# Fitting a minibinder to phosphopantetheine adenylyltransferase

The starting design is a 63-residue minibinder built from five strands, and the model cannot say with confidence how it sits on its target. That target is phosphopantetheine adenylyltransferase from Listeria welshimeri serovar 6b, an enzyme of coenzyme A biosynthesis.

Target sequence: MGNKIAVIPGTFDPITNGHLDIIERAAKIFDVLYVAVLNNSSKKPLFTVEERMEMIKQVTAHLPNVAVESASGLTVDYAAKRGATAIVRGLRAVSDFEYEMQIASMNRTLNAEIETFFVMTNTKYSFLSSSMVKEVAQYQGDISELVPEMVNRAIQVKFNK

Starting design: HIKYTILEEETYIRNGLITHEYLIRDNNGVEYYLVIIEYELYDTIDFIDAKTKELVIRFYGIK

Predicted complex (target, then binder):
């Protein structure tokens, strides 16, 4: 069997414990795991690409086979550039599986050499999203169990300046 | 660098579903059962630690 290289794409604004769970589990299986911070959105993110990349680097520092990069354009093109054969995406228990299947089918049409795989999040994170984290924090709710400690601190800085 | 060696393989039908089962070993000596089940719209691909019998990760691949 050859080298196994995968990409986990996302906005990660910010990374949550749900994202980290999937990254940690996938890191056990692949030789190299690229966590690709997408820089394609017209939405105004809470954190800059650089801030998001730094947070991910810190919380994944214990995983020697994880590399963190920014990516723009088509995810399949980025994956091909890195020699990846797999794109790994997380699904929440109530997530839009039909929508994600459509995106995976489009990616296969764009590059048949790259397969999209889904991983269900741990059930305790099934309702967890970056948007939920930001909303809870905006209303001064406790997010300490939803994100890594350093991410919790970074969010507090953004909302309490 | 992780490289897998296939130690055993079997394909069979269980509950009407084509099931592929492999015993694989990585270059650190860690063994997994790799179980692939073909469903109508997707496949499941399980990596199960052969020593602990715990599911490490389940992937869903679309058809």
């Amino acid at each position: 069997m050859g080298n196994k290289i995968a990409v986990i794409p996302g906005t990660f604004d910010p990374i949550t414990n749900g994202h980290l769970d999937i990254i940690e589990r996938a890191a056990k299986i692949f030789d190299v795991l690229y966590v690709a911070v997408l820089n394609n959105s017209s939405k105004k993110p809470l954190f800059t690409v650089e801030e998001r990349m730094e947070m991910i680097k810190q919380v994944t520092a214990h995983l020697p086979n994880v590399a963190v990069e920014s990516a723009s354009g088509l995810t399949v093109d980025y994956a091909a550039k890195r020699g990846a054969t797999a794109i790994v995406r997380g699904l929440r228990a109530v997530s839009d599986f039909e929508y994600e299947m459509q995106i995976a089918s489009m990616n296969r049409t764009l590059n048949a050499e790259i397969e999209t795989f889904f991983v269900m999040t741990n059930t305790k994170y099934s309702f967890l999203s970056s948007s939920m984290v930001k909303e809870v924090a905006q209303y001064q709710g406790d997010i300490s169990e939803l994100v890594p400690e350093m991410v919790n601190r970074a969010i507090q800085v953004k909302f309490n300046k | 660098h992780i490289k897998y060696t296939i130690l055993e393989e079997e394909t069979y039908i269980r509950n009407g579903l084509i099931t592929h089962e492999y015993l694989i070993r990585d270059n650190n000596g860690v063994e997994y059962y790799l179980v692939i089940i073909e469903y109508e719209l997707y496949d499941t691909i399980d990596f199960i630690d052969a020593k602990t019998k715990e599911l490490v990760i389940r992937f869903y691949g679309i058809k």

Nothing here is measured: all structures and effects on binding are computed. Each trial makes one or more swaps in the current lead, the best design so far.

## 1. Y4R/F47W

Binder Y4 is on strand 1 and F47 on strand 4, neither with assignable contacts. Applied to the starting design, the pair is predicted to favor binding, and it becomes the current lead. R4 hydrogen-bonds to target N3 and the backbone of G2, K28 and I29, while W47 rests against target M1 and I29. Arginine's several donors and tryptophan's broad ring plausibly anchor the binder, though their contributions cannot be separated.

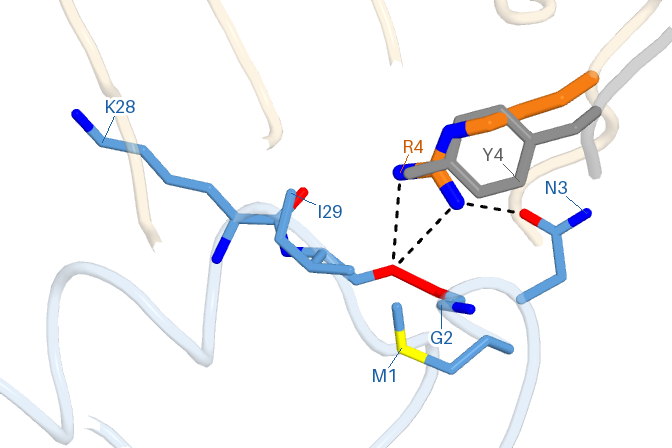
Y4R near target M1, G2, N3, K28 and I29, with the old side chain gray, the new one orange and target residues blue. In every panel, a dashed line is a polar contact in that particular model; the text goes by what most predictions agree on, which may be fewer bonds.

## 2. H1S

Binder H1, in the terminal loop, grazes target D31. Per the model, H1S probably leaves recognition intact, and the lead stands. S1 hydrogen-bonds to D31, but binder R4 loses its bond to the target K28 backbone, so the changes may cancel.

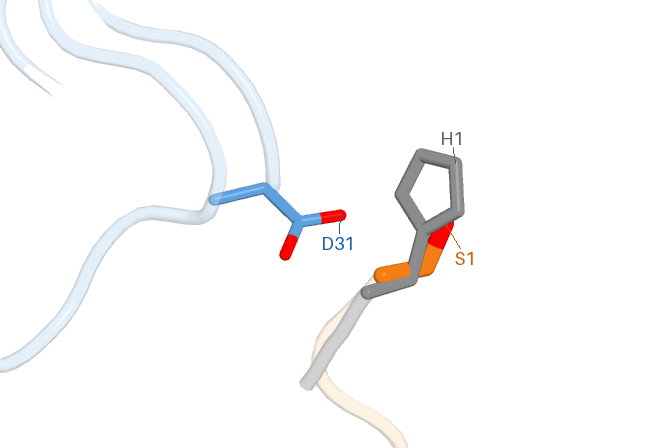
H1S beside target D31.

## 3. H1L/L41K/F59L/I62L

Binder loop residues H1 and L41 brush target D31 and M101, respectively. On strand 5, F59 nestles among target F30, V88, F117 and V119, while I62 meets M101 and F118 and bonds through its backbone to R108. Judged against the current lead, the variant's predicted hold is neither firmer nor looser, and it is set aside.

L1 and K41 offer little or no contact, L59 retains only F117, and L62 trades F118 for A104. Leucine may preserve enough hydrophobic character, but the contacts do not explain why the losses at 59 cost so little.

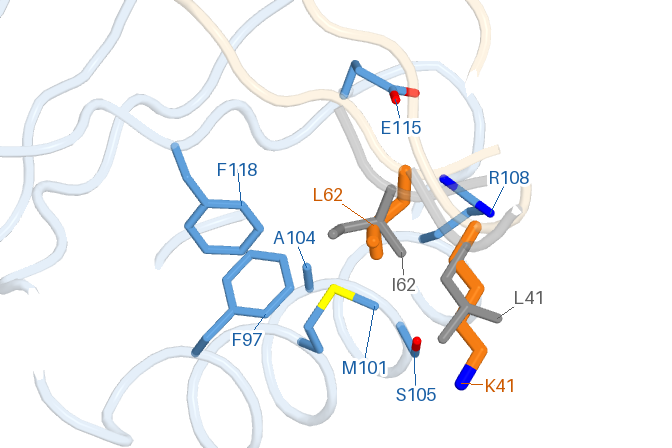
I62L and L41K with target residues including M101, A104, R108 and F118.

## 4. I2T/R4K/I57L/K63R

The backbones of binder loop residues I2 and K63 bond to target D31 and R108, respectively. R4 bonds to target G2, N3, K28 and I29, and I57, on strand 5, fits among R25, A26, I29 and V119. Together these swaps are predicted to disfavor binding strongly and are dropped. The binder loses its defined placement. Lysine may not reproduce arginine's bonds, or leucine isoleucine's shape, but no swap is isolated.

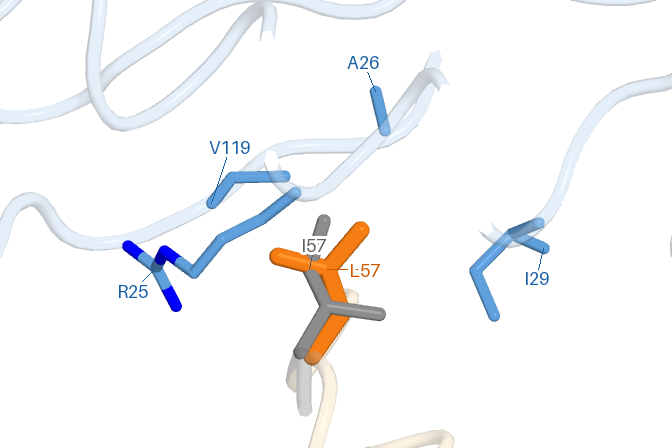
I57L with target R25, A26, I29 and V119.

## 5. G61K

Binder G61, on strand 5, only skims target T116 and F117. Per the model, G61K probably enhances recognition greatly, and it is carried forward. K61 lies against target E115 and F117, while binder I62 leaves F118 and gains helical A104, S105 and R108. Lysine likely covers surface that glycine leaves bare, steadies the strand and complements the acidic E115.

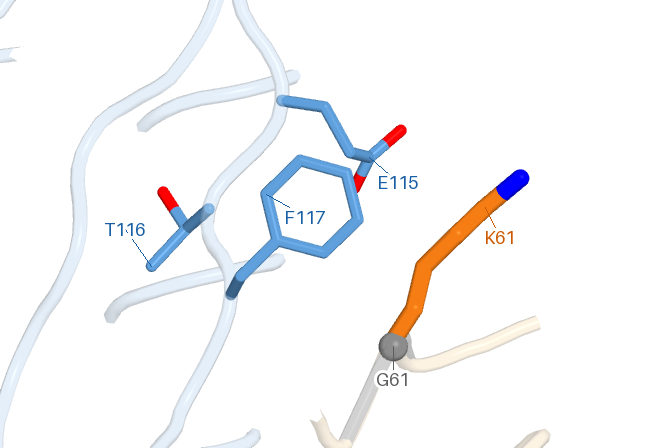
G61K with target E115, T116 and F117.

## 6. K61A

This swap shortens the binder side chain lying along target E115 and F117. Against the current lead, the modelled hold is looser, so K61 stays. A61 keeps F117 but loses E115, and binder I62 returns to target F118, giving up S105 and R108. Lysine's reach or charge apparently matters beyond simply replacing glycine.

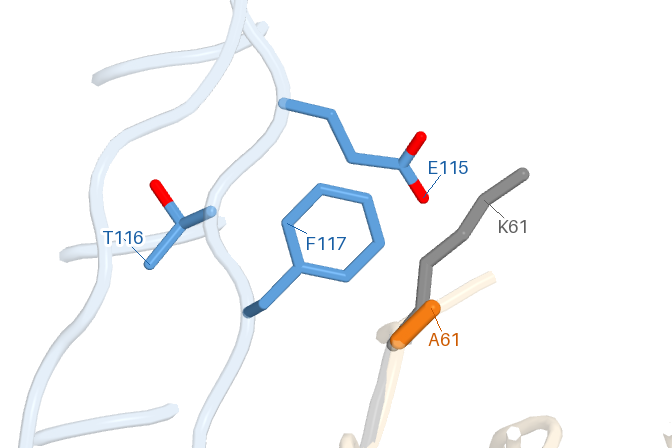
K61A with target E115, T116 and F117.

## 7. K51E

Binder K51 occupies a loop with no lasting target contact. Applied to the current lead, K51E is computed to be binding-neutral and is not kept. E51 finds no partner either, so the charge reversal is presumably too remote to matter.

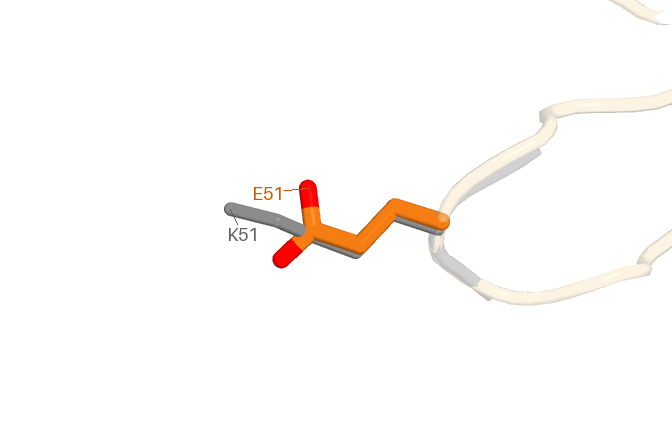
K51E, with no target residue near enough to draw.

## 8. H1S/I18K/I24L/K63R

In the current lead, binder H1 hydrogen-bonds to target D31 and the K63 backbone to R108; I18 and I24, on strand 2, are off the interface. Per the model, the combination probably enhances recognition, and all four swaps are adopted.

S1 only brushes target K4 and D31, R63 grazes R108, and binder K61 now lies near the like-charged R108. These contacts do not explain the gain. H1S alone was neutral in an earlier lead, and no single swap can take the credit.

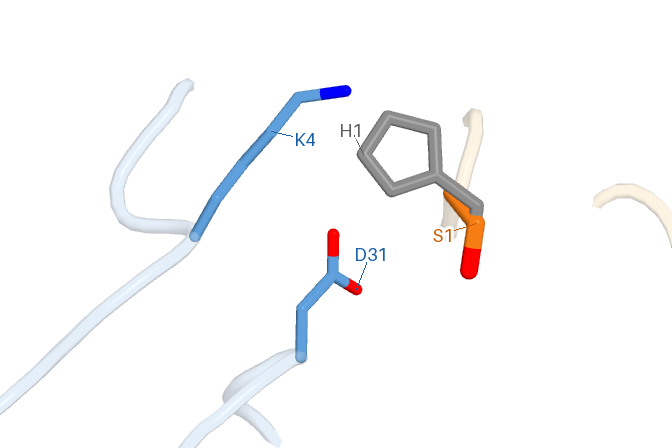
H1S with target K4 and D31.

## 9. I6V

Binder I6, on strand 1, makes no persistent target contact. The variant's predicted hold is neither firmer nor looser than the current lead's, so I6 stays. V6 is also unengaged, which probably makes the lost methyl group unimportant.

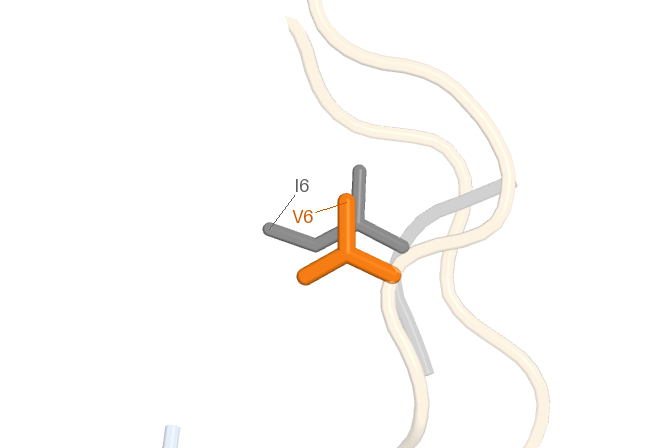
I6V, with no target residue within drawing range.

## 10. R4V/V56Y

Binder R4 now bonds just to the target I29 backbone, and V56, on strand 5, leans on K28. Applied to the current lead, the pair is predicted to disfavor binding heavily and is discarded.

V4 merely skims target M1, while Y56 spreads over R25, K28 and I29. Binder F59 gains target I29, but L34 loses M1 and I57 loses A26. Valine's side chain cannot hydrogen-bond, and tyrosine may disturb its neighbors' fit; either could be responsible.

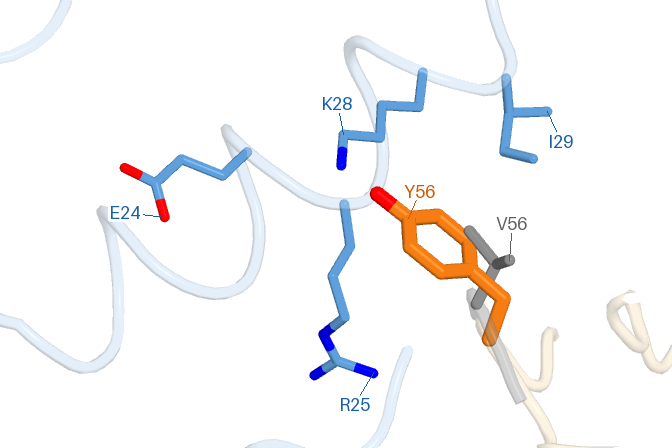
V56Y with target E24, R25, K28 and I29.

## 11. Y42V/V56H/Y60M/I62Y

Binder Y42, on strand 4, contacts target F97, and V56 contacts K28. Y60, on strand 5, pairs backbone to backbone with target F118 and rests against F118 and M120, while I62 lies along the helix from M101 to R108. Per the model, these swaps probably impair recognition severely, and the lead is unchanged. No reliable pose remains. Removing two aromatic rings while enlarging two compact side chains could spoil the fit in several places.

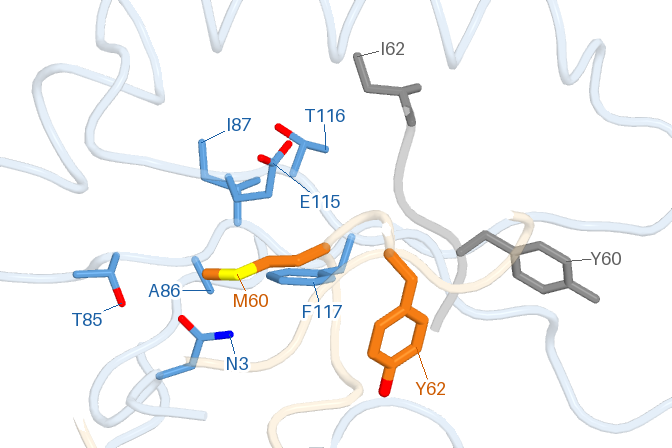
I62Y and Y60M, with the variant laid onto the earlier design's pose, near target residues including I87, E115, T116 and F117.

## 12. I45Y/I57Y

Binder I45, on strand 4, touches target F117, and I57 sits between the R25–I29 helical segment and V119. Judged against the current lead, the predicted hold is far looser, so both isoleucines stay. The model cannot place this variant with confidence. A long, polar-tipped ring may be too much for one or both sites.

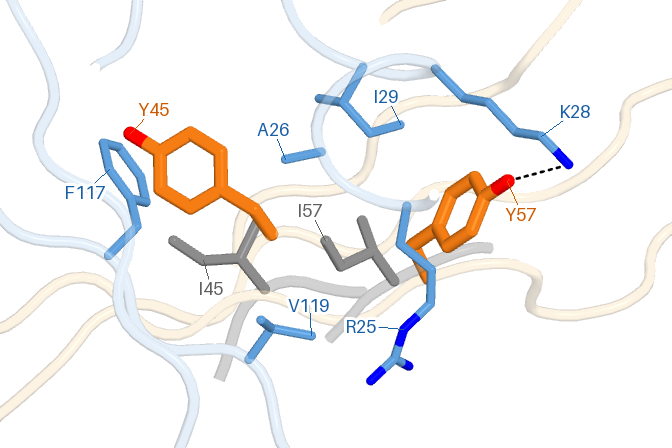
I57Y and I45Y with target residues including A26, I29, F117 and V119.

## 13. L41F

Binder L41 makes glancing contact with target M101 from its loop. In the current lead, L41F is predicted to be binding-neutral and is passed over. F41 engages M101 just as lightly, suggesting a rim position where extra hydrophobic area buys little.

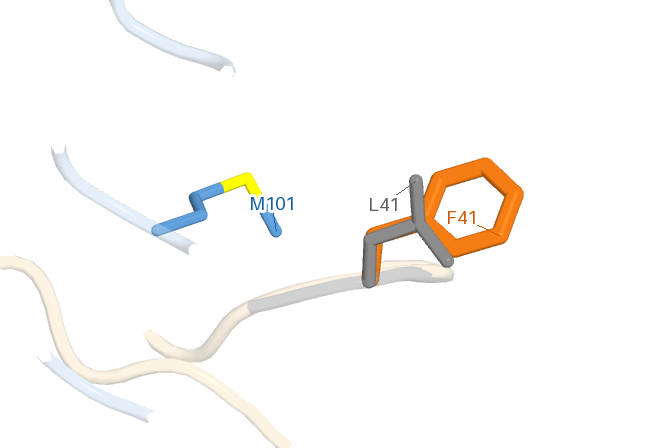
L41F beside target M101.

## 14. Y22I

Binder Y22, on strand 2, rests against target M1. Per the model, Y22I probably leaves recognition intact, and the lead keeps Y22. I22 has no stable contact, so this touch on the target's likely mobile terminus seems dispensable.

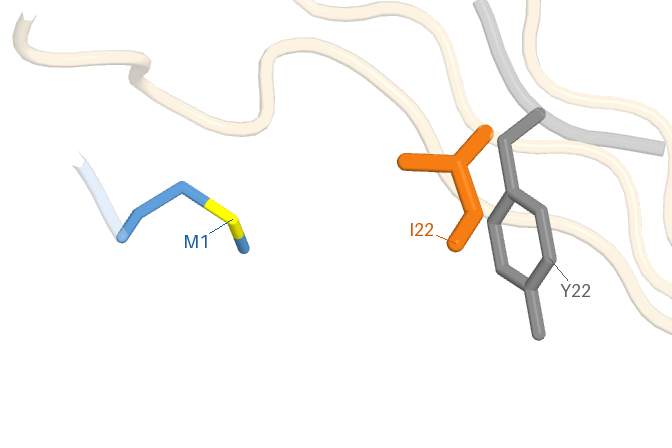
Y22I beside target M1.

## 15. V56Q/I57Y

Binder V56 meets target K28, and I57 meets R25, A26, I29 and V119. Compared with the current lead, the variant's computed hold is much looser, and it is rejected. Its position on the target becomes uncertain. I57Y is shared with trial 12, which points toward crowding at 57, though the polar glutamine may also contribute.

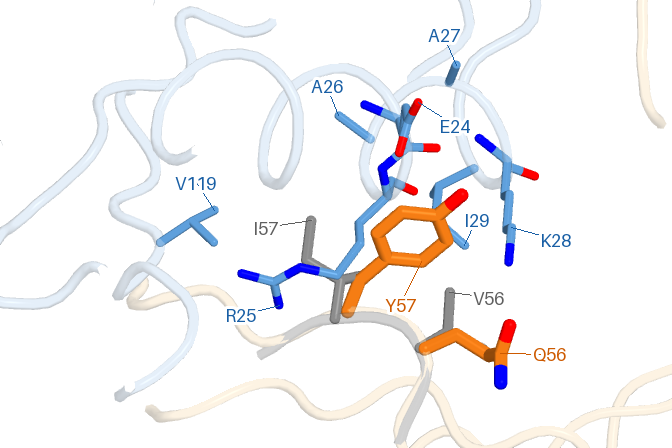
I57Y and V56Q, with the variant laid onto the earlier design's pose, near target E24 through I29 and V119.

## 16. Y22F/Y60R

Binder Y22 touches target M1, while Y60 pairs with F118 and covers it and M120. Applied to the current lead, these swaps are expected to disfavor binding sharply and are not retained. No convincing pose emerges. Since position 22 tolerates isoleucine, Y60R is the likelier cause: a flexible, charged side chain probably suits that hydrophobic patch poorly.

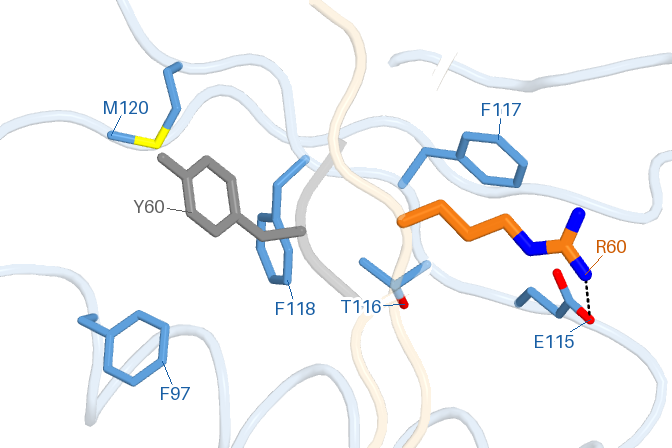
Y60R with target residues including F97, F118 and M120.

## 17. S1E/R4Y/W47F/I57A

Binder S1 brushes target K4 and D31. R4, W47 and I57 converge on target I29, with I57 also reaching R25, A26 and V119. Per the model, the set probably impairs recognition greatly, and the lead stands. The binder has no settled placement. Undoing both swaps of trial 1 could suffice, although alanine may also leave a cavity and glutamate may repel D31.

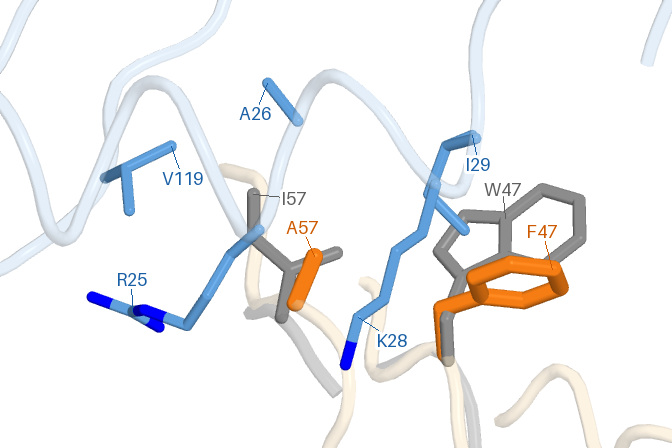
I57A and W47F, with the variant laid onto the earlier design's pose, near target R25, A26, K28, I29 and V119.

## 18. Y22M/I45H/V56Y/I62E

Binder Y22, I45 and V56 contact target M1, F117 and K28, respectively, and I62 lies against M101, A104, S105 and R108. Judged against the current lead, the predicted hold is far looser, and the swaps are dropped. The pose again becomes unreliable. Burying polar histidine and charged glutamate in place of isoleucines is plausibly costly, and V56Y may add to the damage.

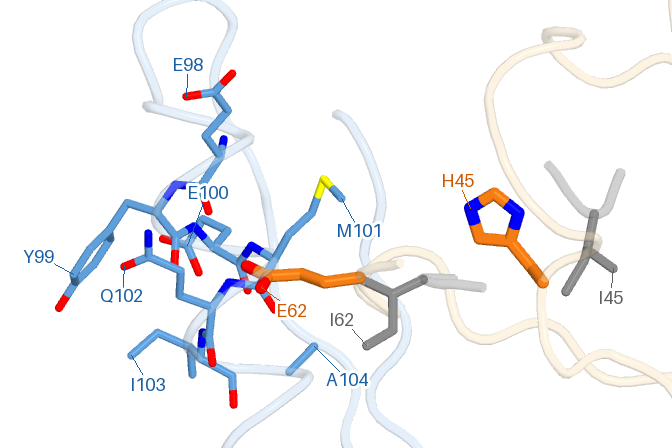
I62E and I45H, with the variant laid onto the earlier design's pose, near target E98 through A104.

## The final design and what the target wants

The best design comes from trial 8 and carries H1S/Y4R/I18K/I24L/F47W/G61K/K63R. It is predicted to bind far better than the start, with a confidently modelled interface.

Final design: SIKRTILEEETYIRNGLKTHEYLLRDNNGVEYYLVIIEYELYDTIDWIDAKTKELVIRFYKIR

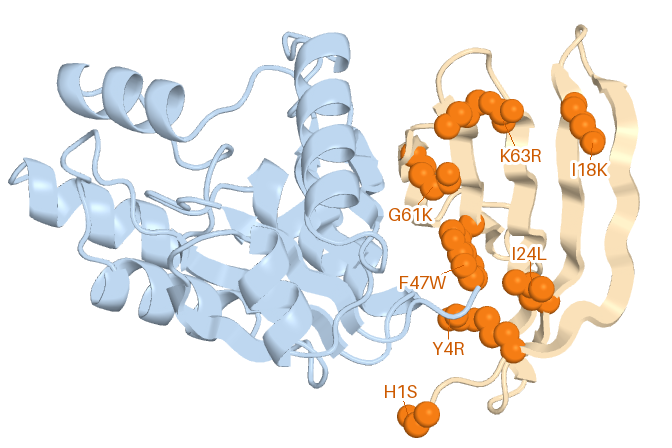
The final complex, with the target pale blue, the binder pale orange and side chains that differ from the start as orange spheres.

The predictions favor a binder whose strand 5 pairs with the target backbone at F118 and presents fitted hydrophobic side chains along its length. That means compact V56 and I57 against the target's R25–I29 segment, an aromatic Y60 over F118 and M120, and an aliphatic residue at 62 against M101 and A104. Leucine appears tolerable at binder positions 59 and 62. The clearest evidence is at 61, where lysine, reaching target E115 and F117, outperforms both glycine and alanine.

Around that strand, the predictions favor binder R4 and W47 together at target I29, with I45 on F117 and Y42 on F97 completing the modelled interface. Binder positions 1, 6, 22, 41 and 51 are indifferent to the single swaps tried. The predictions argue against replacing R4, adding bulk at 45, 56 or 57, and putting charge at 60 or 62, though each of those cautions rests on swaps made in combination.